Target, an NAD-dependent DNA ligase adenylation domain-containing protein from Caudoviricetes: MTPLQELNHRERQVLVHAYLYYKLNKNLVGDNLYDHFSFDLDRLIKKYPEDFKKSVFYKDFHGFNPSSGYYLNYDQPWVRDRAFWLLKVT

Starting binder, a nanobody: QVQLQESGGGLVQAGGSLRLSCAASGTSFIILYSGWYRQAPGKERELVASITAGGSTKYADSVKGRFTISRDNAKNTVYLQMNSLKPEDTAVYYCAVVADLFSDEGFPKRYWGQGTQVTVSS

Here is the predicted structure of the unmutated complex.
Amino acid sequence: MTPLQELNHRERQVLVHAYLYYKLNKNLVGDNLYDHFSFDLDRLIKKYPEDFKKSVFYKDFHGFNPSSGYYLNYDQPWVRDRAFWLLKVT
Amino acid sequence: QVQLQESGGGLVQAGGSLRLSCAASGTSFIILYSGWYRQAPGKERELVASITAGGSTKYADSVKGRFTISRDNAKNTVYLQMNSLKPEDTAVYYCAVVADLFSDEGFPKRYWGQGTQVTVSS
């Protein structure tokens, strides 16, 4: 994957799992794996700032703090749809 | 692209034990959920045991206390330890995973193994 593709993917991961955790009170992947996703995203943002500015969810992750996701804009229709699908198949 | 390979099935006498393995292979994925399902002739496929990436487990009532699901994340492998086997456990056992493929349009998908036969004789 290119840096931009990796950024877009990690952004979607973090939003969907934040919705599961904060909105639905579900911890599908556990704290360790969620932290891995979140800190990997932070690493990518810092390593590829120009690709980050082009990423699909740049506005949602501007000023991102990987230690917590409670403030993220995870309450979007597409995030909800993906979160519910994950609950259905897991 | 995730391929699942089940192993460890076979013929065993009642009261015996088997350990099923399901190894996932492919490019750039992470497993979010793994499960073992079984289907006996003339019956519907049923969940036997599942484990999430977070470590949460579920078991069918008929196997609680006898079967244990576990995973090895380094090997992308899920196991089903089956103890105190009964003739009623005779079925084809299928591995299923929900995996996140790292792609720009990626969304987690469910993948199935081809199944492994478990036969428990009296």

The site is mostly helical. The binder's CDR3 lies across target H9, R12, Q13 and the stretch from R82 to T90, while CDR2 meets a target loop at L28 and V29. Numbering is sequential along each chain, not an antibody scheme. All structures and binding effects here are computed, not measured.

## Mutant 1: S103G

Introduced into the starting design, S103G produces a predicted gain in binding. Serine and glycine at this CDR3 position both just graze target M1 and H9, so contacts do not explain the gain, though glycine's flexibility may help. This mutant becomes the incumbent, the best design so far.

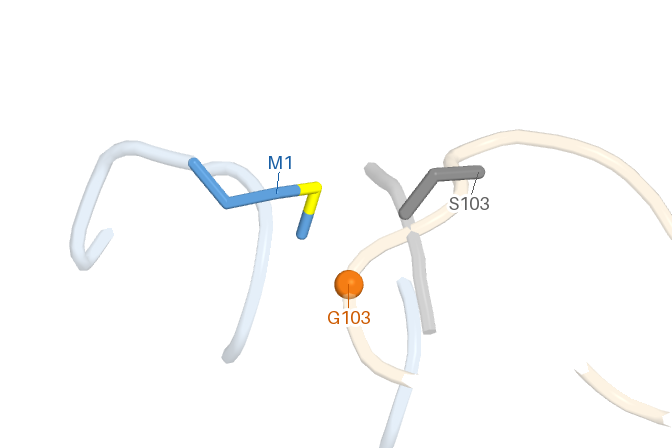
S103G near target M1, with the old side chain gray, the new one orange and target residues blue. Throughout, dashed lines are the polar contacts of just the one model drawn; a bond that most other predictions lack is treated as absent in the text.

## Mutant 2: G103L

The thing to know about G103L is that it weakens the modelled interaction. Leucine rests against target M1, but the binder moves, and its T52 and A53 lose hold of target L28 and V29. A bulky side chain here may disturb the wider fit. G103 stays.

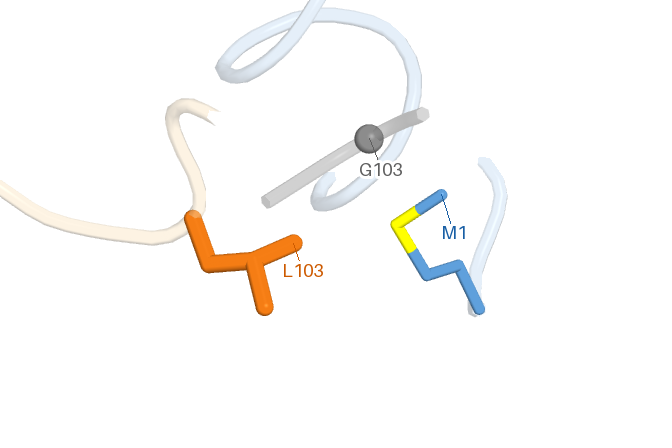
G103L beside target M1.

## Mutant 3: R110L

R110L is a large predicted loss for binding. The CDR3 arginine lies against target V89; with leucine, the binder cannot be placed reliably. Arginine's reach or charge may matter, and it is kept.

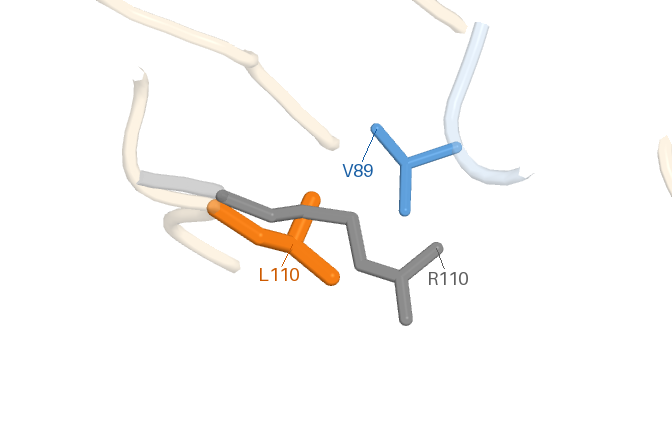
R110L near target V89, overlaid on the incumbent's pose.

## Mutant 4: G106Y

Following G106Y, the complex is predicted to be more stable. Glycine only skims target H9 and R12, whereas tyrosine contacts both, along with Q13, V16 and H17, and hydrogen-bonds to H17. A broad ring with a polar tip plausibly suits this partly polar surface. The binder resettles, its I30 leaving target L33 and F37 as CDR2 gains hydrogen bonds to target D31. Y106 is carried forward.

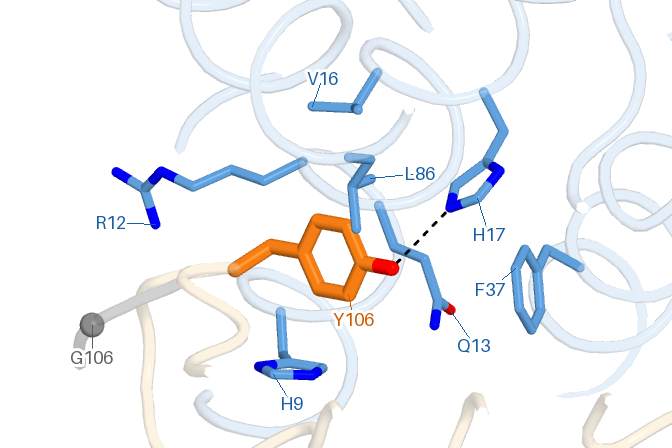
G106Y among target H9, R12, Q13, V16 and H17.

## Mutant 5: S50G/S56N/F102L/G103S

On a quick pass, S50G/S56N/F102L/G103S seems to help predicted binding. In CDR2, N56 trades serine's hydrogen bond to target D31 for bonds to the backbone of V29 and G30. L102 touches target M1 more lightly than phenylalanine, S103 preserves a backbone bond to target H9, and position 50 has no lasting contact either way. Credit cannot be divided, and all four enter the incumbent.

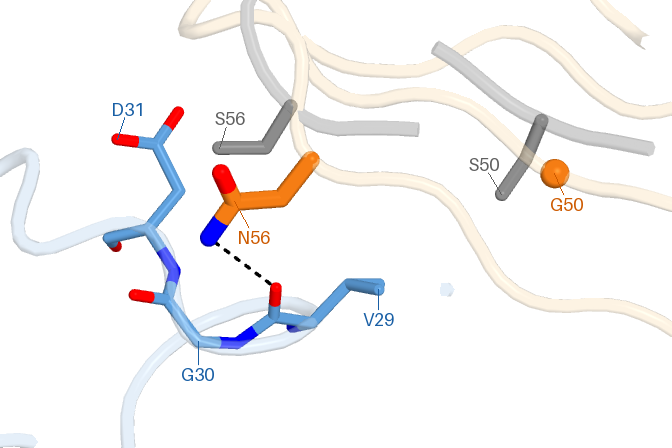
S56N and S50G, with target V29, G30 and D31.

## Mutant 6: N56T/T57S/Y106E/F107L

With N56T/T57S/Y106E/F107L, binding is expected to fall far below the incumbent's. Glutamate keeps none of Y106's contacts, and T56 exchanges the bonds to the target loop's backbone for one to D31. S57 loses a faint contact, while L107 still meets target R82 and adds W85. Losing the tyrosine is a likely cause, though not isolated here. The set is dropped.

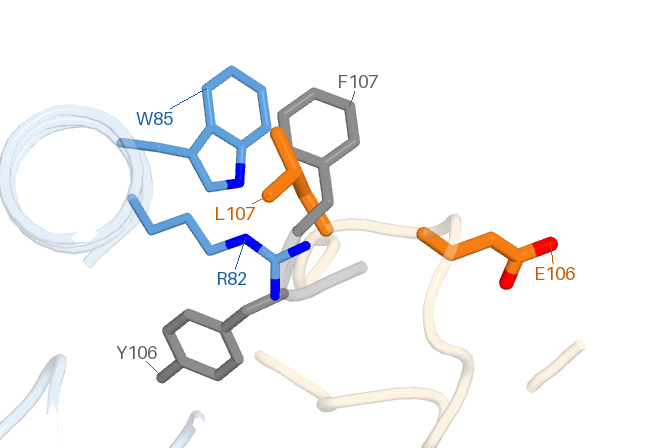
Y106E and F107L, with target R82 and W85.

## Mutant 7: T52I/N56S/L101I/S103G

Introduced into the incumbent, T52I/N56S/L101I/S103G produces a computed gain in binding. I52 gives up threonine's hydrogen bond to target D31 but extends its contacts from V29 and D31 to L28 and L33, hydrophobic partners that suit isoleucine. S56 now bonds to D31, I101 brushes target H9, and G103 retains the backbone bond to H9. All four are adopted, with no single one shown to be responsible.

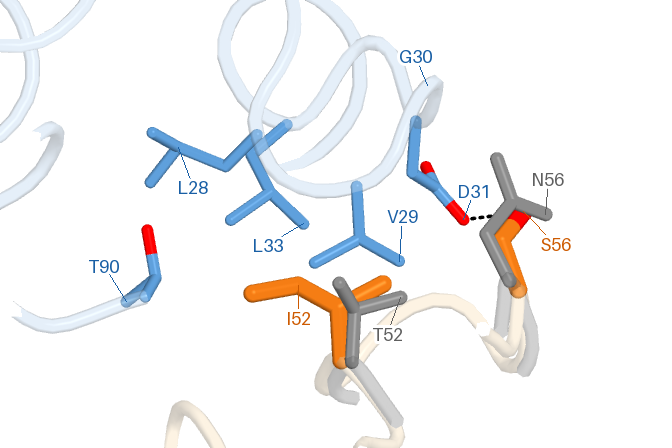
T52I and N56S beside target L28 to D31, L33 and T90.

## Mutant 8: Y33F/G54S/S56N/Y106Q

Y33F/G54S/S56N/Y106Q greatly weakens the predicted interaction. Neither Q106 nor N56 holds a steady contact, and F33 in CDR1 keeps target T90 but loses V29. S54 bonds to the backbone of target N27 and L28, yet the binder is displaced and its I52 loses most of its partners. Since N56 also appears in an improved design, its effect may depend on context. The incumbent stands.

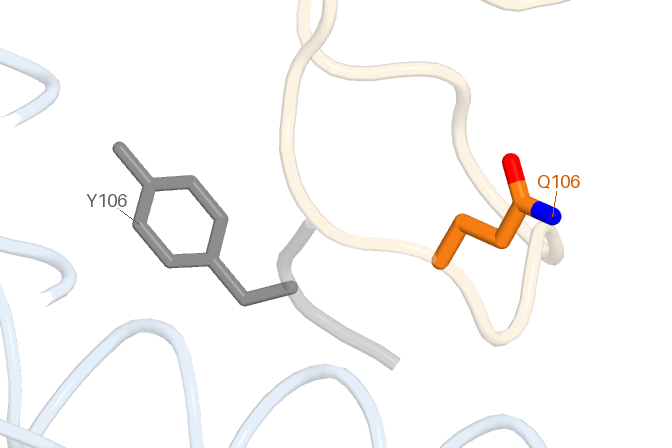
Y106Q, with no target residue close enough to draw.

## Mutant 9: L32I/T57A/K58Q/R110K

L32I/T57A/K58Q/R110K is a major loss for modelled binding. Q58 loses lysine's contact with target V29 and its bond to the T90 backbone. K110 bonds to the target V89 backbone but gives up arginine's packing against W85 and V89, so charge alone does not preserve that fit. A57 loses a faint touch on target V29, while I32 reaches V29 and binder Y33 and I52 leave it. Blame cannot be assigned, and nothing is kept.

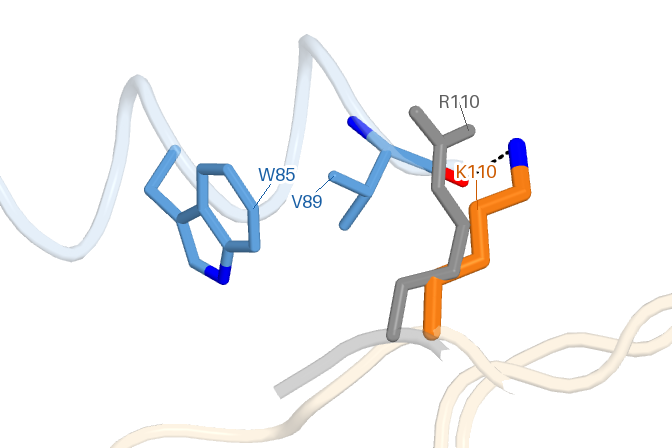
R110K beside target W85 and V89.

## Mutant 10: Y106G

Following Y106G, the computed complex is much less stable. This reversal isolates the tyrosine: its packing from target H9 to H17 and its hydrogen bonds give way to glancing contact with R12 and R82. Binder Y33 and I52 also lose target V29, suggesting that Y106 steadies the whole interface. It stays.

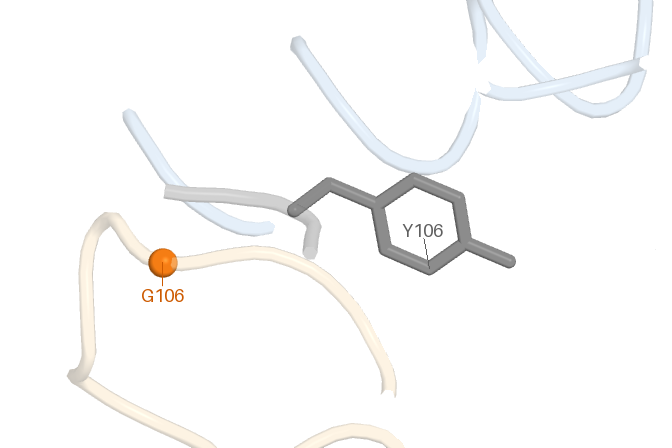
Y106G, with no target residue near enough to show.

## Mutant 11: D100T

At first look, D100T seems to hurt predicted binding badly. The CDR3 aspartate hydrogen-bonds to target H9, and the threonine mutant has no dependable placement. A shorter, neutral side chain may be unable to replace the carboxylate. D100 remains.

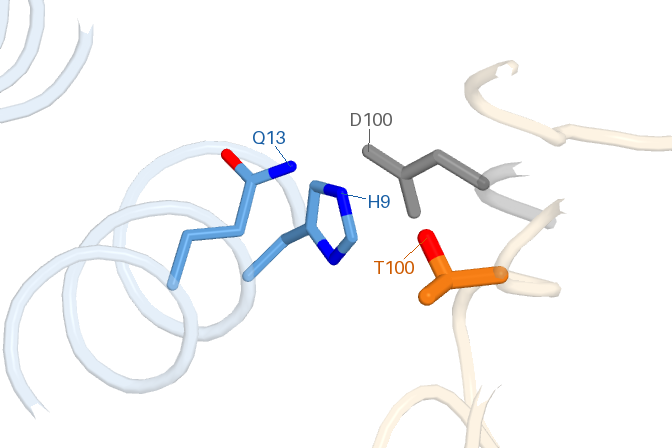
D100T with target H9 and Q13.

## Mutant 12: Y33E

With Y33E, binding is expected to decrease sharply. Tyrosine spans target V29 and T90, whereas glutamate leaves the binder's position uncertain. Replacing a ring with a charge probably suits these uncharged partners poorly. The substitution is discarded.

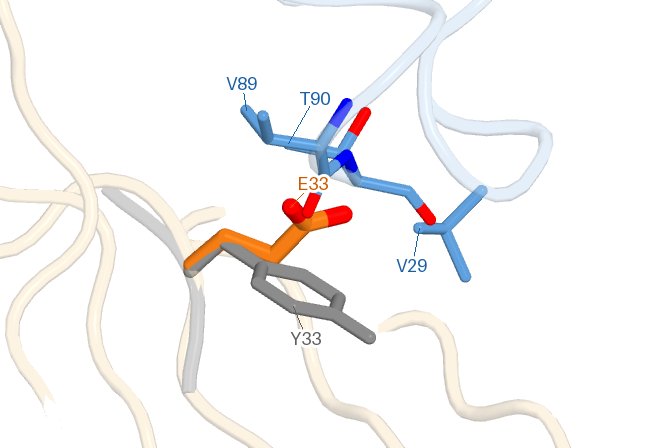
Y33E near target V29, V89 and T90, overlaid on the incumbent's pose.

## Mutant 13: I52L

Introduced into the incumbent, I52L produces a predicted loss in binding. Leucine keeps target L28 and V29 but loses D31 and L33, and binder S56 no longer bonds to D31. The two side chains are isomers, so isoleucine's branching near the backbone probably makes the difference. I52 is retained.

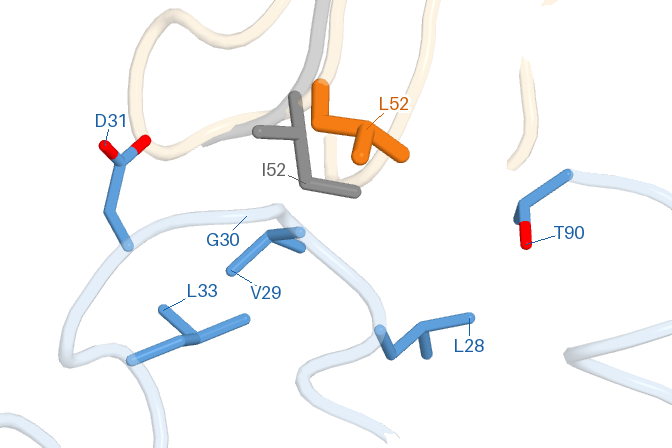
I52L beside target L28 to D31, L33 and T90.

## Mutant 14: Y33L

The thing to know about Y33L is that it severely weakens the modelled interaction. Leucine reaches target T90 but not V29, and binder I52 separates from target L28, D31 and L33. Hydrophobicity alone appears insufficient. Phenylalanine also misses V29 in mutant 8, hinting that tyrosine's length or hydroxyl matters. Y33 stays.

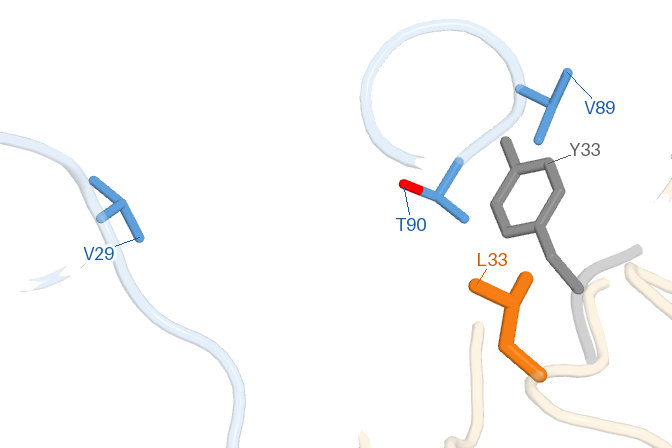
Y33L with target V29, V89 and T90.

## Mutant 15: Y33F/L102M/D104I/F107R

Y33F/L102M/D104I/F107R is a steep predicted loss for binding. I104 touches target Q5 but forfeits aspartate's salt bridge to R12 and its bonds to N8 and H9. R107 puts a positive charge beside target R82, and F33 again misses target V29. M102 adds contact with target H9. The first three changes are all plausible, inseparable causes, and the incumbent is unchanged.

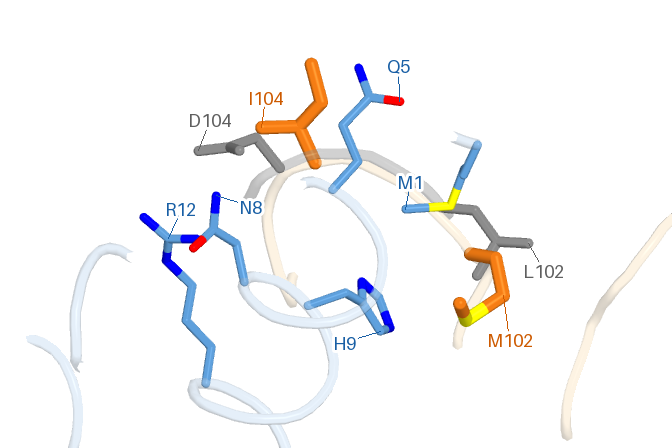
D104I and L102M with target M1, Q5, N8, H9 and R12.

## Mutant 16: L102F/G103S/Y106G/K109Y

Following L102F/G103S/Y106G/K109Y, the complex is predicted to be far less stable. No trustworthy arrangement emerges, so new contacts cannot be read. In the incumbent, L102 meets target M1, G103 bonds to H9 and K109 skims W85. Y106G is very damaging alone and could suffice as the cause. None is adopted.

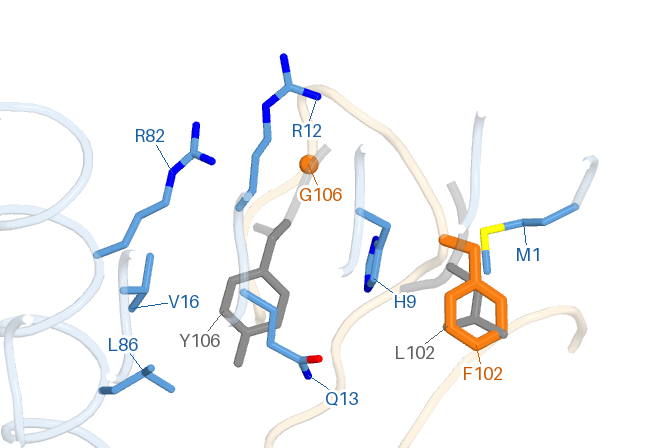
Y106G and L102F on the incumbent's pose, with target M1, H9, R12, Q13, V16, R82 and L86.

## What the target wants

Mutant 7 is the overall best, carrying S50G/T52I/L101I/F102L/S103G/G106Y relative to the start. Its predicted binding is far better, and its interface is modelled with confidence.

Final sequence: QVQLQESGGGLVQAGGSLRLSCAASGTSFIILYSGWYRQAPGKERELVAGIIAGGSTKYADSVKGRFTISRDNAKNTVYLQMNSLKPEDTAVYYCAVVADILGDEYFPKRYWGQGTQVTVSS

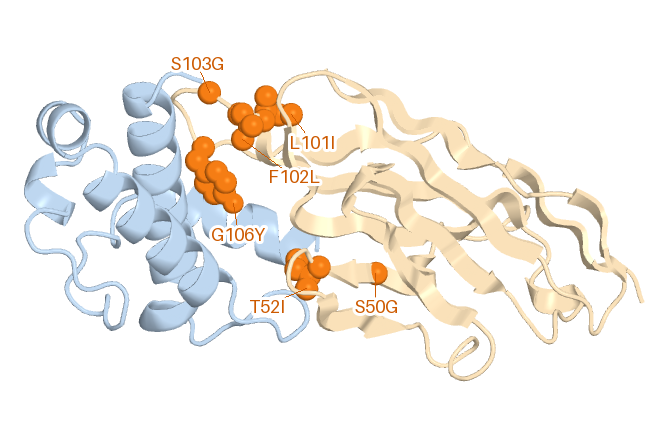
The final complex, target pale blue and binder pale orange, with side chains that differ from the start as orange spheres.

In CDR3, the predictions favor tyrosine at 106 to cover the target helix from H9 to H17, aspartate at 100 to bond to target H9, and a small residue, preferably glycine, at 103. Binder R110 should stay against target W85 and V89. Acidic D104 and E105 complement target R12, with E105 also pairing with R82, although neither is tested alone.

At the target's L28 to L33 stretch, the predictions favor isoleucine at binder position 52 and tyrosine at 33, which bridges target V29 and T90. Binder S56 and K58 add hydrogen bonds to target D31 and T90.

They disfavor removing either tyrosine, adding bulk at 103 and, more tentatively, placing positive charge near target R82. Even a swap as mild as isoleucine to leucine can cost predicted binding.